Designing a minibinder against shikimate kinase

A tryptophan stands out on one helix of the target, shikimate kinase from an Alphaproteobacteria bacterium. The site around it mixes hydrophobic side chains with charged ones, many of them acidic.

Target sequence: MLILNINGPINAGKTTVSRILEKLLPDSLFIEVDNLLSEDEAKQLGLSMDEAFCESVDRLERLILKEKEEKRHSVVFFAYPIGREYYDRWKGYEDEHTRFFNVTLSPSEEECLRRGGDDMSVWEHDRILQMYEEGCHNPGFSDLIIHNDNQTPEETARVVLDFLEKIKTEFNDLF

Starting binder, 78 residues: GLAEALKLFERYMMFGGSSSYSPAWQEEWLREIEGLFDEALADLSDEEIAAHGVTREQAERMRDFARRMAEIAKELAQ

Structure prediction before any mutation:
Amino acid sequence: MLILNINGPINAGKTTVSRILEKLLPDSLFIEVDNLLSEDEAKQLGLSMDEAFCESVDRLERLILKEKEEKRHSVVFFAYPIGREYYDRWKGYEDEHTRFFNVTLSPSEEECLRRGGDDMSVWEHDRILQMYEEGCHNPGFSDLIIHNDNQTPEETARVVLDFLEKIKTEFNDLF
Amino acid sequence: GLAEALKLFERYMMFGGSSSYSPAWQEEWLREIEGLFDEALADLSDEEIAAHGVTREQAERMRDFARRMAEIAKELAQ
């Protein structure tokens, strides 16, 4: 089984590219992390927002471990920005039959700001600037970095597919 | 401590600002991050901060970012 994260800053195209990949990968499951725990449920459980994030990732991990055990899908993927701690955590699930890869969508900061358009909030704008300062667009741990400034989401999805095909030929037991 | 502040900051960068969670709730988290950085910046020397892999100036910018985002979240919640 292949576990894939589509990483990158806000407006890098993570969600759009992931929805295209979901359609193009016939034996895949896309897990939308934002849908794993609602604010209402988290508050009913008495969680702080930090604890709700931790619980959402725990739910993601339980879903992936279930997929691994049941072998329902050859590719399971999700899309959220990650740092070294969470990259290492996902790498910890690797074994003879399971691999984790991180793909980072890395347009320029200017391109991410432009994609937000005239309706971009000050909150989103300042968050993008901070993500670039933190290096969220270009983490050293990323297995692939795609500079998608001048690409359509479909072209970017093709780059990811080509990467997955290369992995298939190198790690036949994952599928 | 500073390790906790950096951990919460990274988690905010990964998950915070999601449209799924209300601005009021986002403000609470950002205020916690701000407070942890304020405590660490008051308590630690430049050398102790550097041992965590950031400069005092970087930690100050992280605290200031959390503060600014909390004020915006507060305004959005009204």
């Amino acid at each position: 089984m292949l576990i894939l994260n589509i990483n990158g800053p806000i407006n890098a195209g993570k969600t759009t590219v992931s929805r295209i990949l979901e359609k193009l990968l016939p034996d895949s499951l896309f897990i939308e992390v934002d849908n794993l725990l609602s604010e209402d449920e988290a508050k009913q459980l008495g969680l702080s927002m930090d604890e709700a994030f931790c619980e959402s990732v725990d739910r993601l991990e339980r879903l992936i471990l279930k997929e691994k055990e049941e072998k329902r899908h050859s590719v399971v993927f999700f899309a959220y920005p990650i740092g070294r701690e969470y990259y290492d955590r996902w790498k910890g699930y690797e074994d003879e039959h399971t691999r984790f890869f991180n793909v980072t969508l890395s347009p320029s900061e200017e391109e991410c700001l432009r994609r937000g358009g005239d309706d971009m909030s000050v909150w989103e704008h300042d968050r993008i600037l901070q993500m670039y300062e933190e290096g969220c667009h270009n983490p050293g741990f990323s297995d692939l970095i795609i500079h998608n400034d001048n690409q359509t989401p479909e072209e970017t999805a093709r780059v990811v597919l080509d990467f997955l095909e290369k992995i298939k030929t190198e790690f036949n037991d994952l599928f | 401590g500073l390790a906790e502040a950096l951990k919460l900051f990274e988690r905010y960068m990964m998950f915070g600002g999601s449209s799924s969670y209300s601005p009021a709730w986002q403000e609470e988290w950002l205020r916690e991050i701000e407070g942890l950085f304020d405590e660490a910046l008051a308590d630690l020397s430049d050398e102790e901060i550097a041992a965590h892999g950031v400069t005092r100036e970087q930690a100050e910018r992280m605290r200031d970012f959390a503060r600014r985002m909390a004020e915006i979240a507060k305004e959005l919640a009204q």

Every complex described here is a predicted structure, and every effect on binding is computed from its interface rather than measured. Each variant mutates the binder, beginning from the best design so far.

1. Q: What do R11L, R61K and M69Y do together? Binder Arg11, in helix 1, forms a salt bridge with target Asp50 and touches Phe53 and Cys54. In binder helix 4, Arg61 pairs with target Glu133 and Met69 rests against target Trp123. A: The variant is predicted to bind more weakly and is dropped. Lys61 keeps its salt bridge and Tyr69 hydrogen-bonds to the target backbone, but Leu11 touches only target Tyr86. Losing the Asp50 pairing is a plausible cause, though no mutation is isolated.

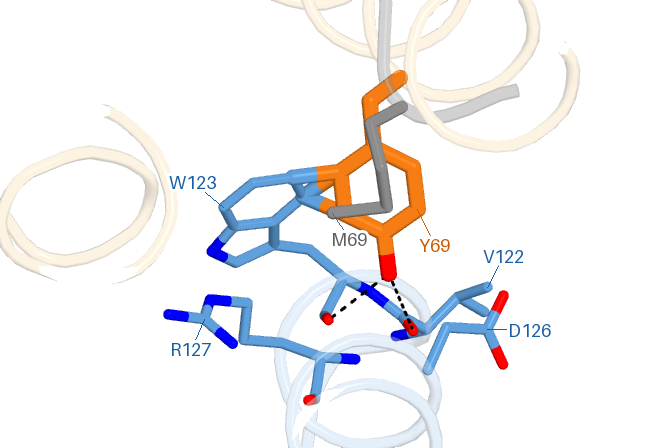
M69Y is shown with the old side chain gray, the new one orange, and target Val122, Trp123, Asp126 and Arg127 blue. Here and below, any dashes link polar atoms that lie close in one sampled model; the text goes by what most predictions agree on, which may be fewer bonds.

2. Q: How does K7L fare? Binder Lys7, in helix 1, only grazes target Glu85. A: Predicted affinity is about the same, and Lys7 stays. Leucine makes equally little contact, suggesting a peripheral position.

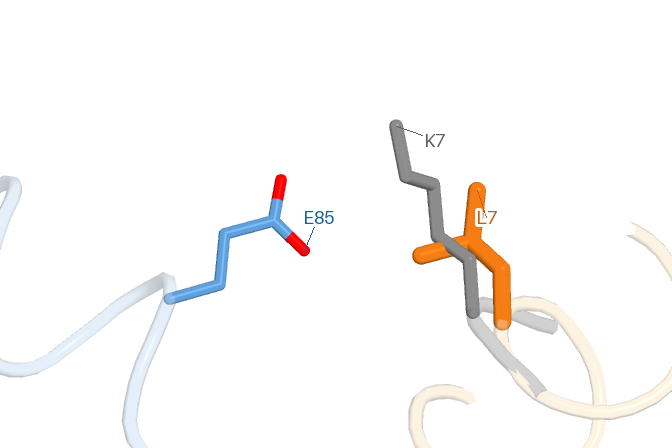
K7L is shown beside target Glu85.

3. Q: What follows from R61M, which replaces the binder arginine paired with target Glu133? A: The mutation is computed to be neutral and is not kept. Methionine lies against Glu133, so either this contact compensates or the salt bridge contributes little.

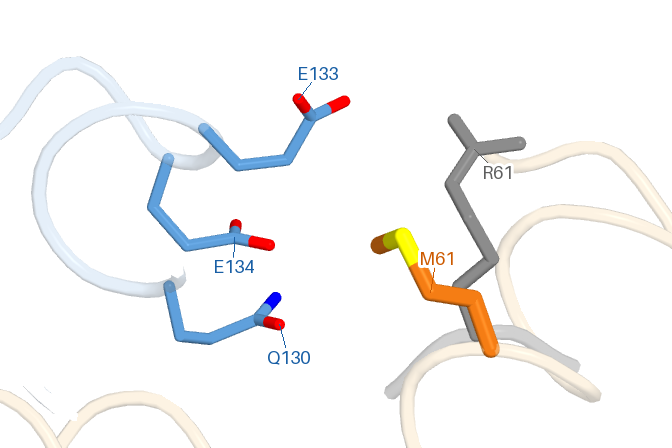
R61M is shown with target Gln130, Glu133 and Glu134.

4. Q: What about K7R, where the binder's lysine just brushes target Glu85? A: No real change in affinity is expected, and Lys7 stays. Arginine also scarcely reaches Glu85, so its charge probably has little to act on.

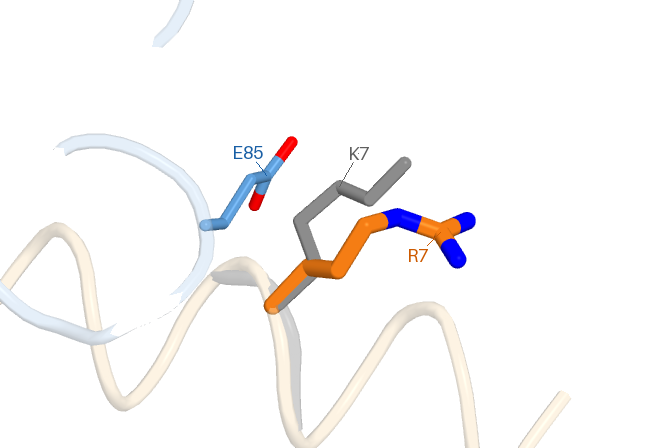
K7R is shown near target Glu85.

5. Q: How do Y12K, S22E and Q26K act together? Binder Tyr12, in helix 1, hydrogen-bonds through its backbone to target Arg127, and loop residue Ser22 hydrogen-bonds to target Glu39. Gln26, in binder helix 2, touches target Met49 and Trp123. A: The result is a predicted loss, and the set is discarded. Lys26 keeps the same partners, but Lys12 sits near positive Arg127 and Glu22 near negative Glu39. Repulsion at either place could be responsible.

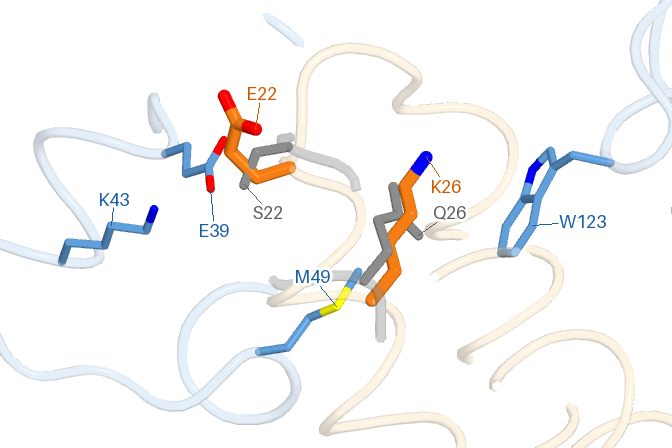
S22E and Q26K are shown with target Glu39, Lys43, Met49 and Trp123.

6. Q: What comes of S22N, F65L and M69Y? Binder Ser22 bonds to target Glu39, Phe65 in helix 4 lies against target Arg127 and Gln130, and Met69 meets target Trp123. A: This variant is predicted to bind far more weakly and is dropped. Asn22 preserves the Glu39 bonds, and Tyr69 spreads over target Trp123, Asp126 and Arg127. However, Leu65 and the binder's Tyr12 backbone both lose Arg127, while binder Phe9 loses target Gln130 and Glu134. The helix 4 mutations may together unsettle helix 1.

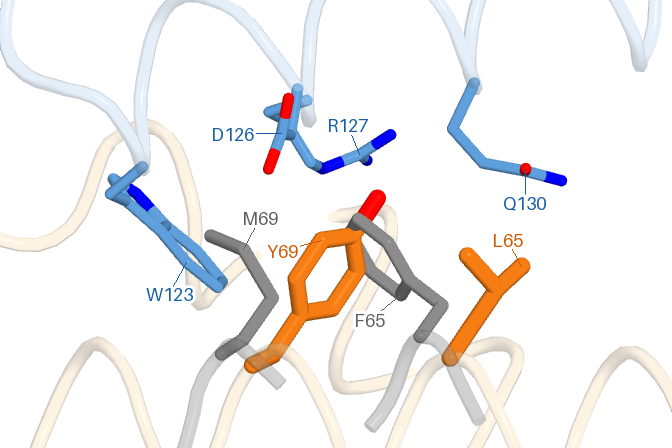
M69Y and F65L are shown with target Trp123, Asp126, Arg127 and Gln130.

7. Q: What is the effect of M13H, M14L and F65N? In binder helix 1, Met13 touches target Gln130 and Met131 and bonds through its backbone to Arg127, while Met14 nestles among target Phe53, Tyr80, Pro81, Ile82 and Tyr86. Phe65 covers target Arg127 and Gln130. A: Modelled affinity hardly moves, and none is kept. His13 loses Met131, Asn65 loses Arg127, and Leu14 trades the aromatic residues for target Cys136. New contacts may compensate, as binder Tyr12 bonds to target Trp123 and binder Gly17 and Met69 engage Arg127.

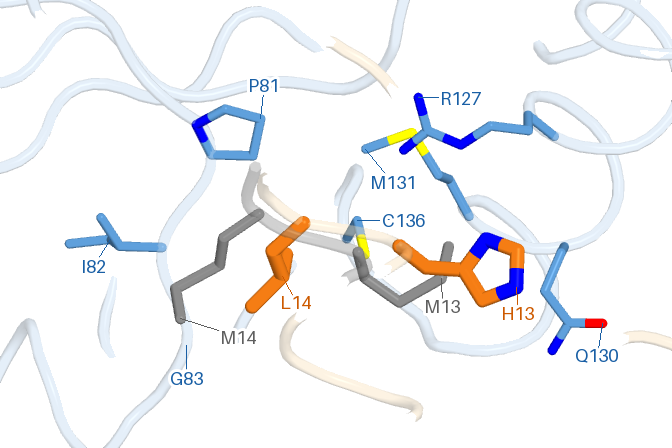
M14L and M13H are shown with target Pro81, Ile82, Arg127, Gln130, Met131 and Cys136.

8. Q: How does Y12F fare, given that binder Tyr12 makes a backbone hydrogen bond to target Arg127? A: It is expected to enhance affinity and becomes the best design so far. That bond goes, but Phe12 and binder Leu30 both settle against target Trp123. Without its hydroxyl, the ring probably fits better into a hydrophobic cluster around the tryptophan.

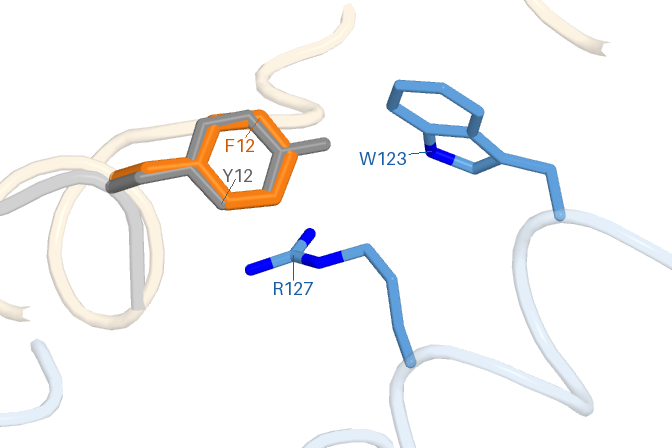
Y12F is shown with target Trp123 and Arg127.

9. Q: What does M13I do, where the binder's methionine touches target Gln130 and Met131 and its backbone bonds to Arg127? A: Predicted binding is essentially unchanged, so Met13 stays. Isoleucine keeps all these contacts and appears to fill the space comparably, although binder Met14 slips away from target Phe53.

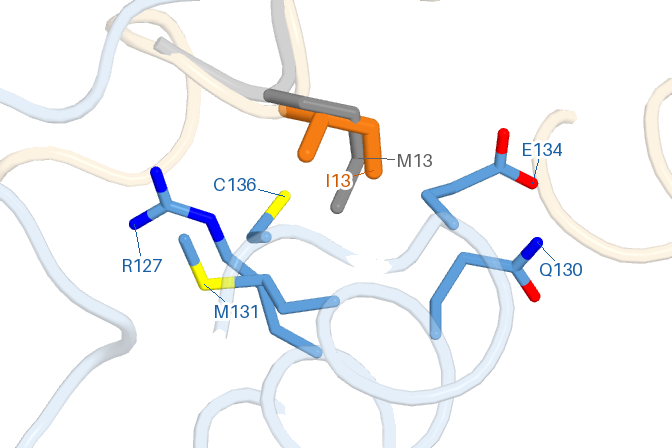
M13I is shown with target Arg127, Gln130, Met131, Glu134 and Cys136.

10. Q: What about M62R? Binder Met62, in helix 4, only skims target Glu134. A: This is a predicted gain and is carried forward. Arg62 forms a salt bridge with Glu134, likely making use of a charge that methionine cannot complement.

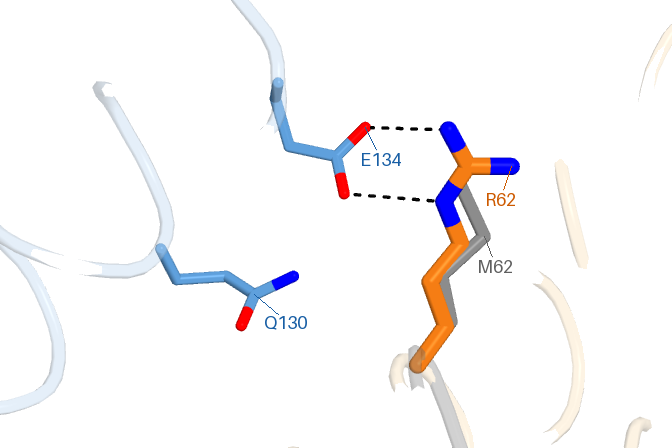
M62R is shown with target Gln130 and Glu134.

11. Q: What do L8M, S20N and Q26K do together? Binder Leu8, in helix 1, contacts target Asp50, loop residue Ser20 grazes target Asp34 and Glu39, and Gln26 meets target Met49 and Trp123. A: The variant is predicted to bind more tightly, and all three are kept. Met8 and Lys26 retain the same partners, while Asn20 hydrogen-bonds to target Asn35 and the Asp34 backbone. The amide's longer reach is a plausible reason, but the credit cannot be assigned to one mutation.

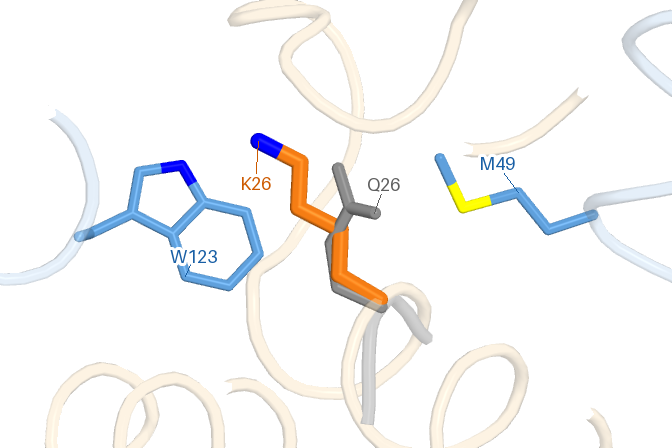
Q26K is shown with target Met49 and Trp123.

12. Q: How does F65L fare alone, replacing the binder ring that lies against target Arg127 and Gln130? A: It is computed to be unfavorable, so Phe65 stays. Leu65 keeps only Gln130, and binder Phe9 again loses target Glu134. The ring probably supports this patch. Asparagine here is tolerated in variant 7, but there other binder residues make new contacts with Arg127.

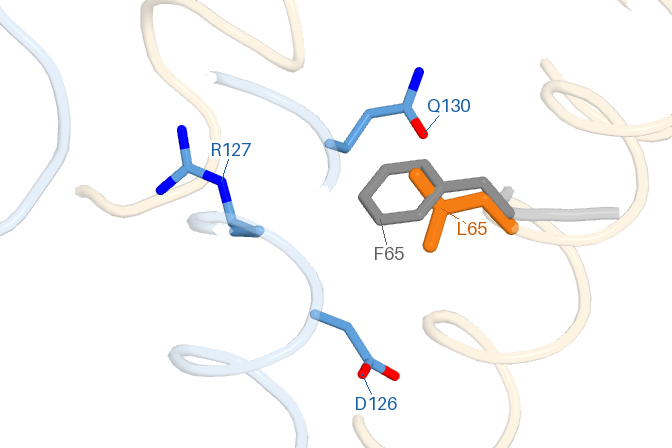
F65L is shown with target Asp126, Arg127 and Gln130.

13. Q: What follows from R61H, at the binder's salt bridge to target Glu133? A: Affinity is expected to stay level, and Arg61 remains. Histidine touches and hydrogen-bonds to Glu133, again suggesting that several kinds of contact serve here.

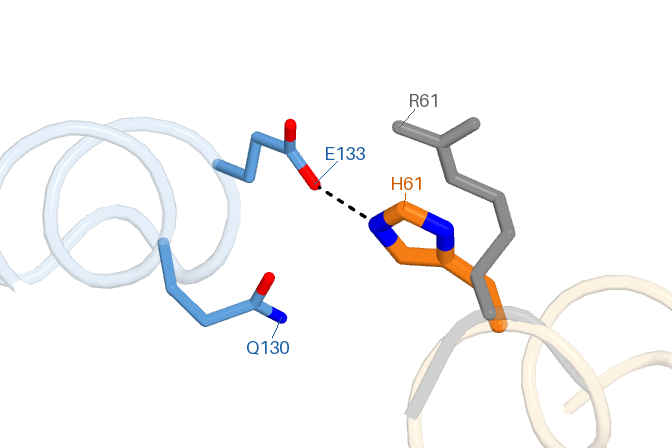
R61H is shown with target Gln130 and Glu133.

14. Q: What does R68Y do? Binder Arg68, in helix 4, forms a salt bridge with target Asp126. A: Neither a gain nor a loss is predicted, and Arg68 stays. Tyrosine leans on Asp126 and hydrogen-bonds to it, apparently an even trade.

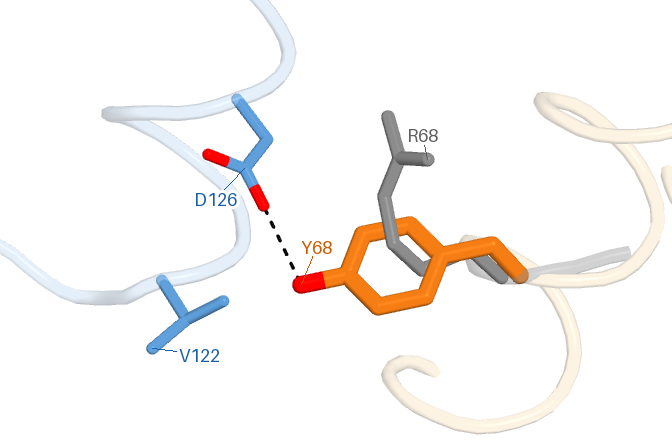
R68Y is shown with target Val122 and Asp126.

15. Q: How does R62K fare, where the binder's arginine pairs with target Glu134? A: Computed affinity is much the same, and Arg62 is retained. Lysine preserves the salt bridge, so positive charge seems to matter more than side-chain shape.

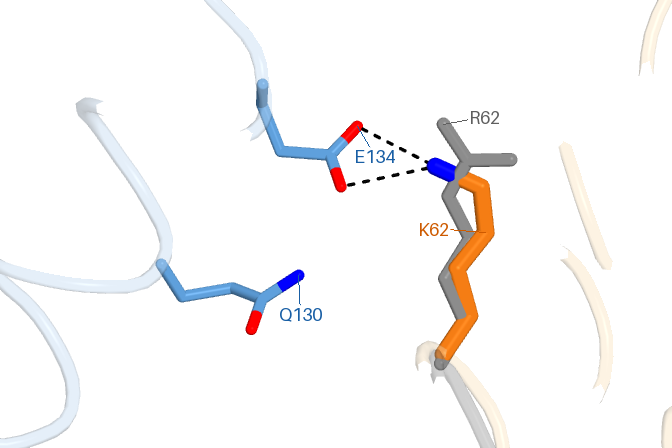
R62K is shown with target Gln130 and Glu134.

The best design overall is variant 11, which carries L8M, Y12F, S20N, Q26K and M62R. It is predicted to bind far more tightly than the start, and its interface is modelled with confidence.

Final sequence: GLAEALKMFERFMMFGGSSNYSPAWKEEWLREIEGLFDEALADLSDEEIAAHGVTREQAERRRDFARRMAEIAKELAQ

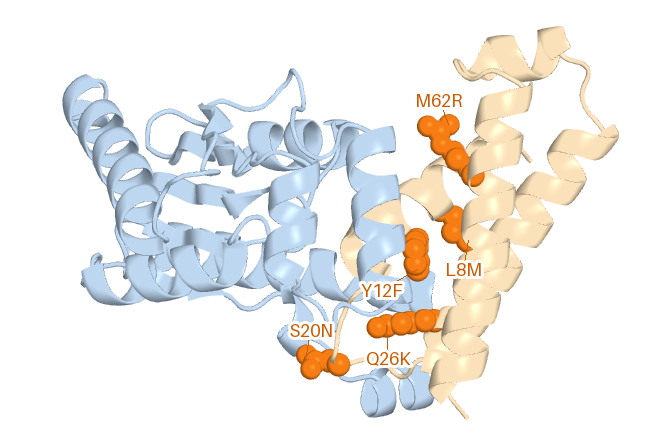
The whole final complex is shown with the target pale blue, the binder pale orange, and side chains that differ from the start as orange spheres.

The predictions favor a hydrophobic core with well-matched polar edges. Binder Phe12, Leu30, Met69 and Ile72 gather around target Trp123, and Phe65 covers target Arg127 and Gln130. Binder Met14 and Phe15 meet target Phe53, while Tyr21, Trp25 and Trp29 surround target Met49, though none of these five binder residues is mutated alone. At the edges, the predictions favor a positive side chain at binder position 62. With less certainty, they also favor asparagine at 20 for target Asp34 and Asn35, and arginine at 11 for target Asp50. Binder positions 7, 13, 61 and 68 tolerate the alternatives tried singly. The predictions argue against leucine at 65 and, on evidence from combined mutations only, against tyrosine at 69 and like charges facing target Arg127 or Glu39.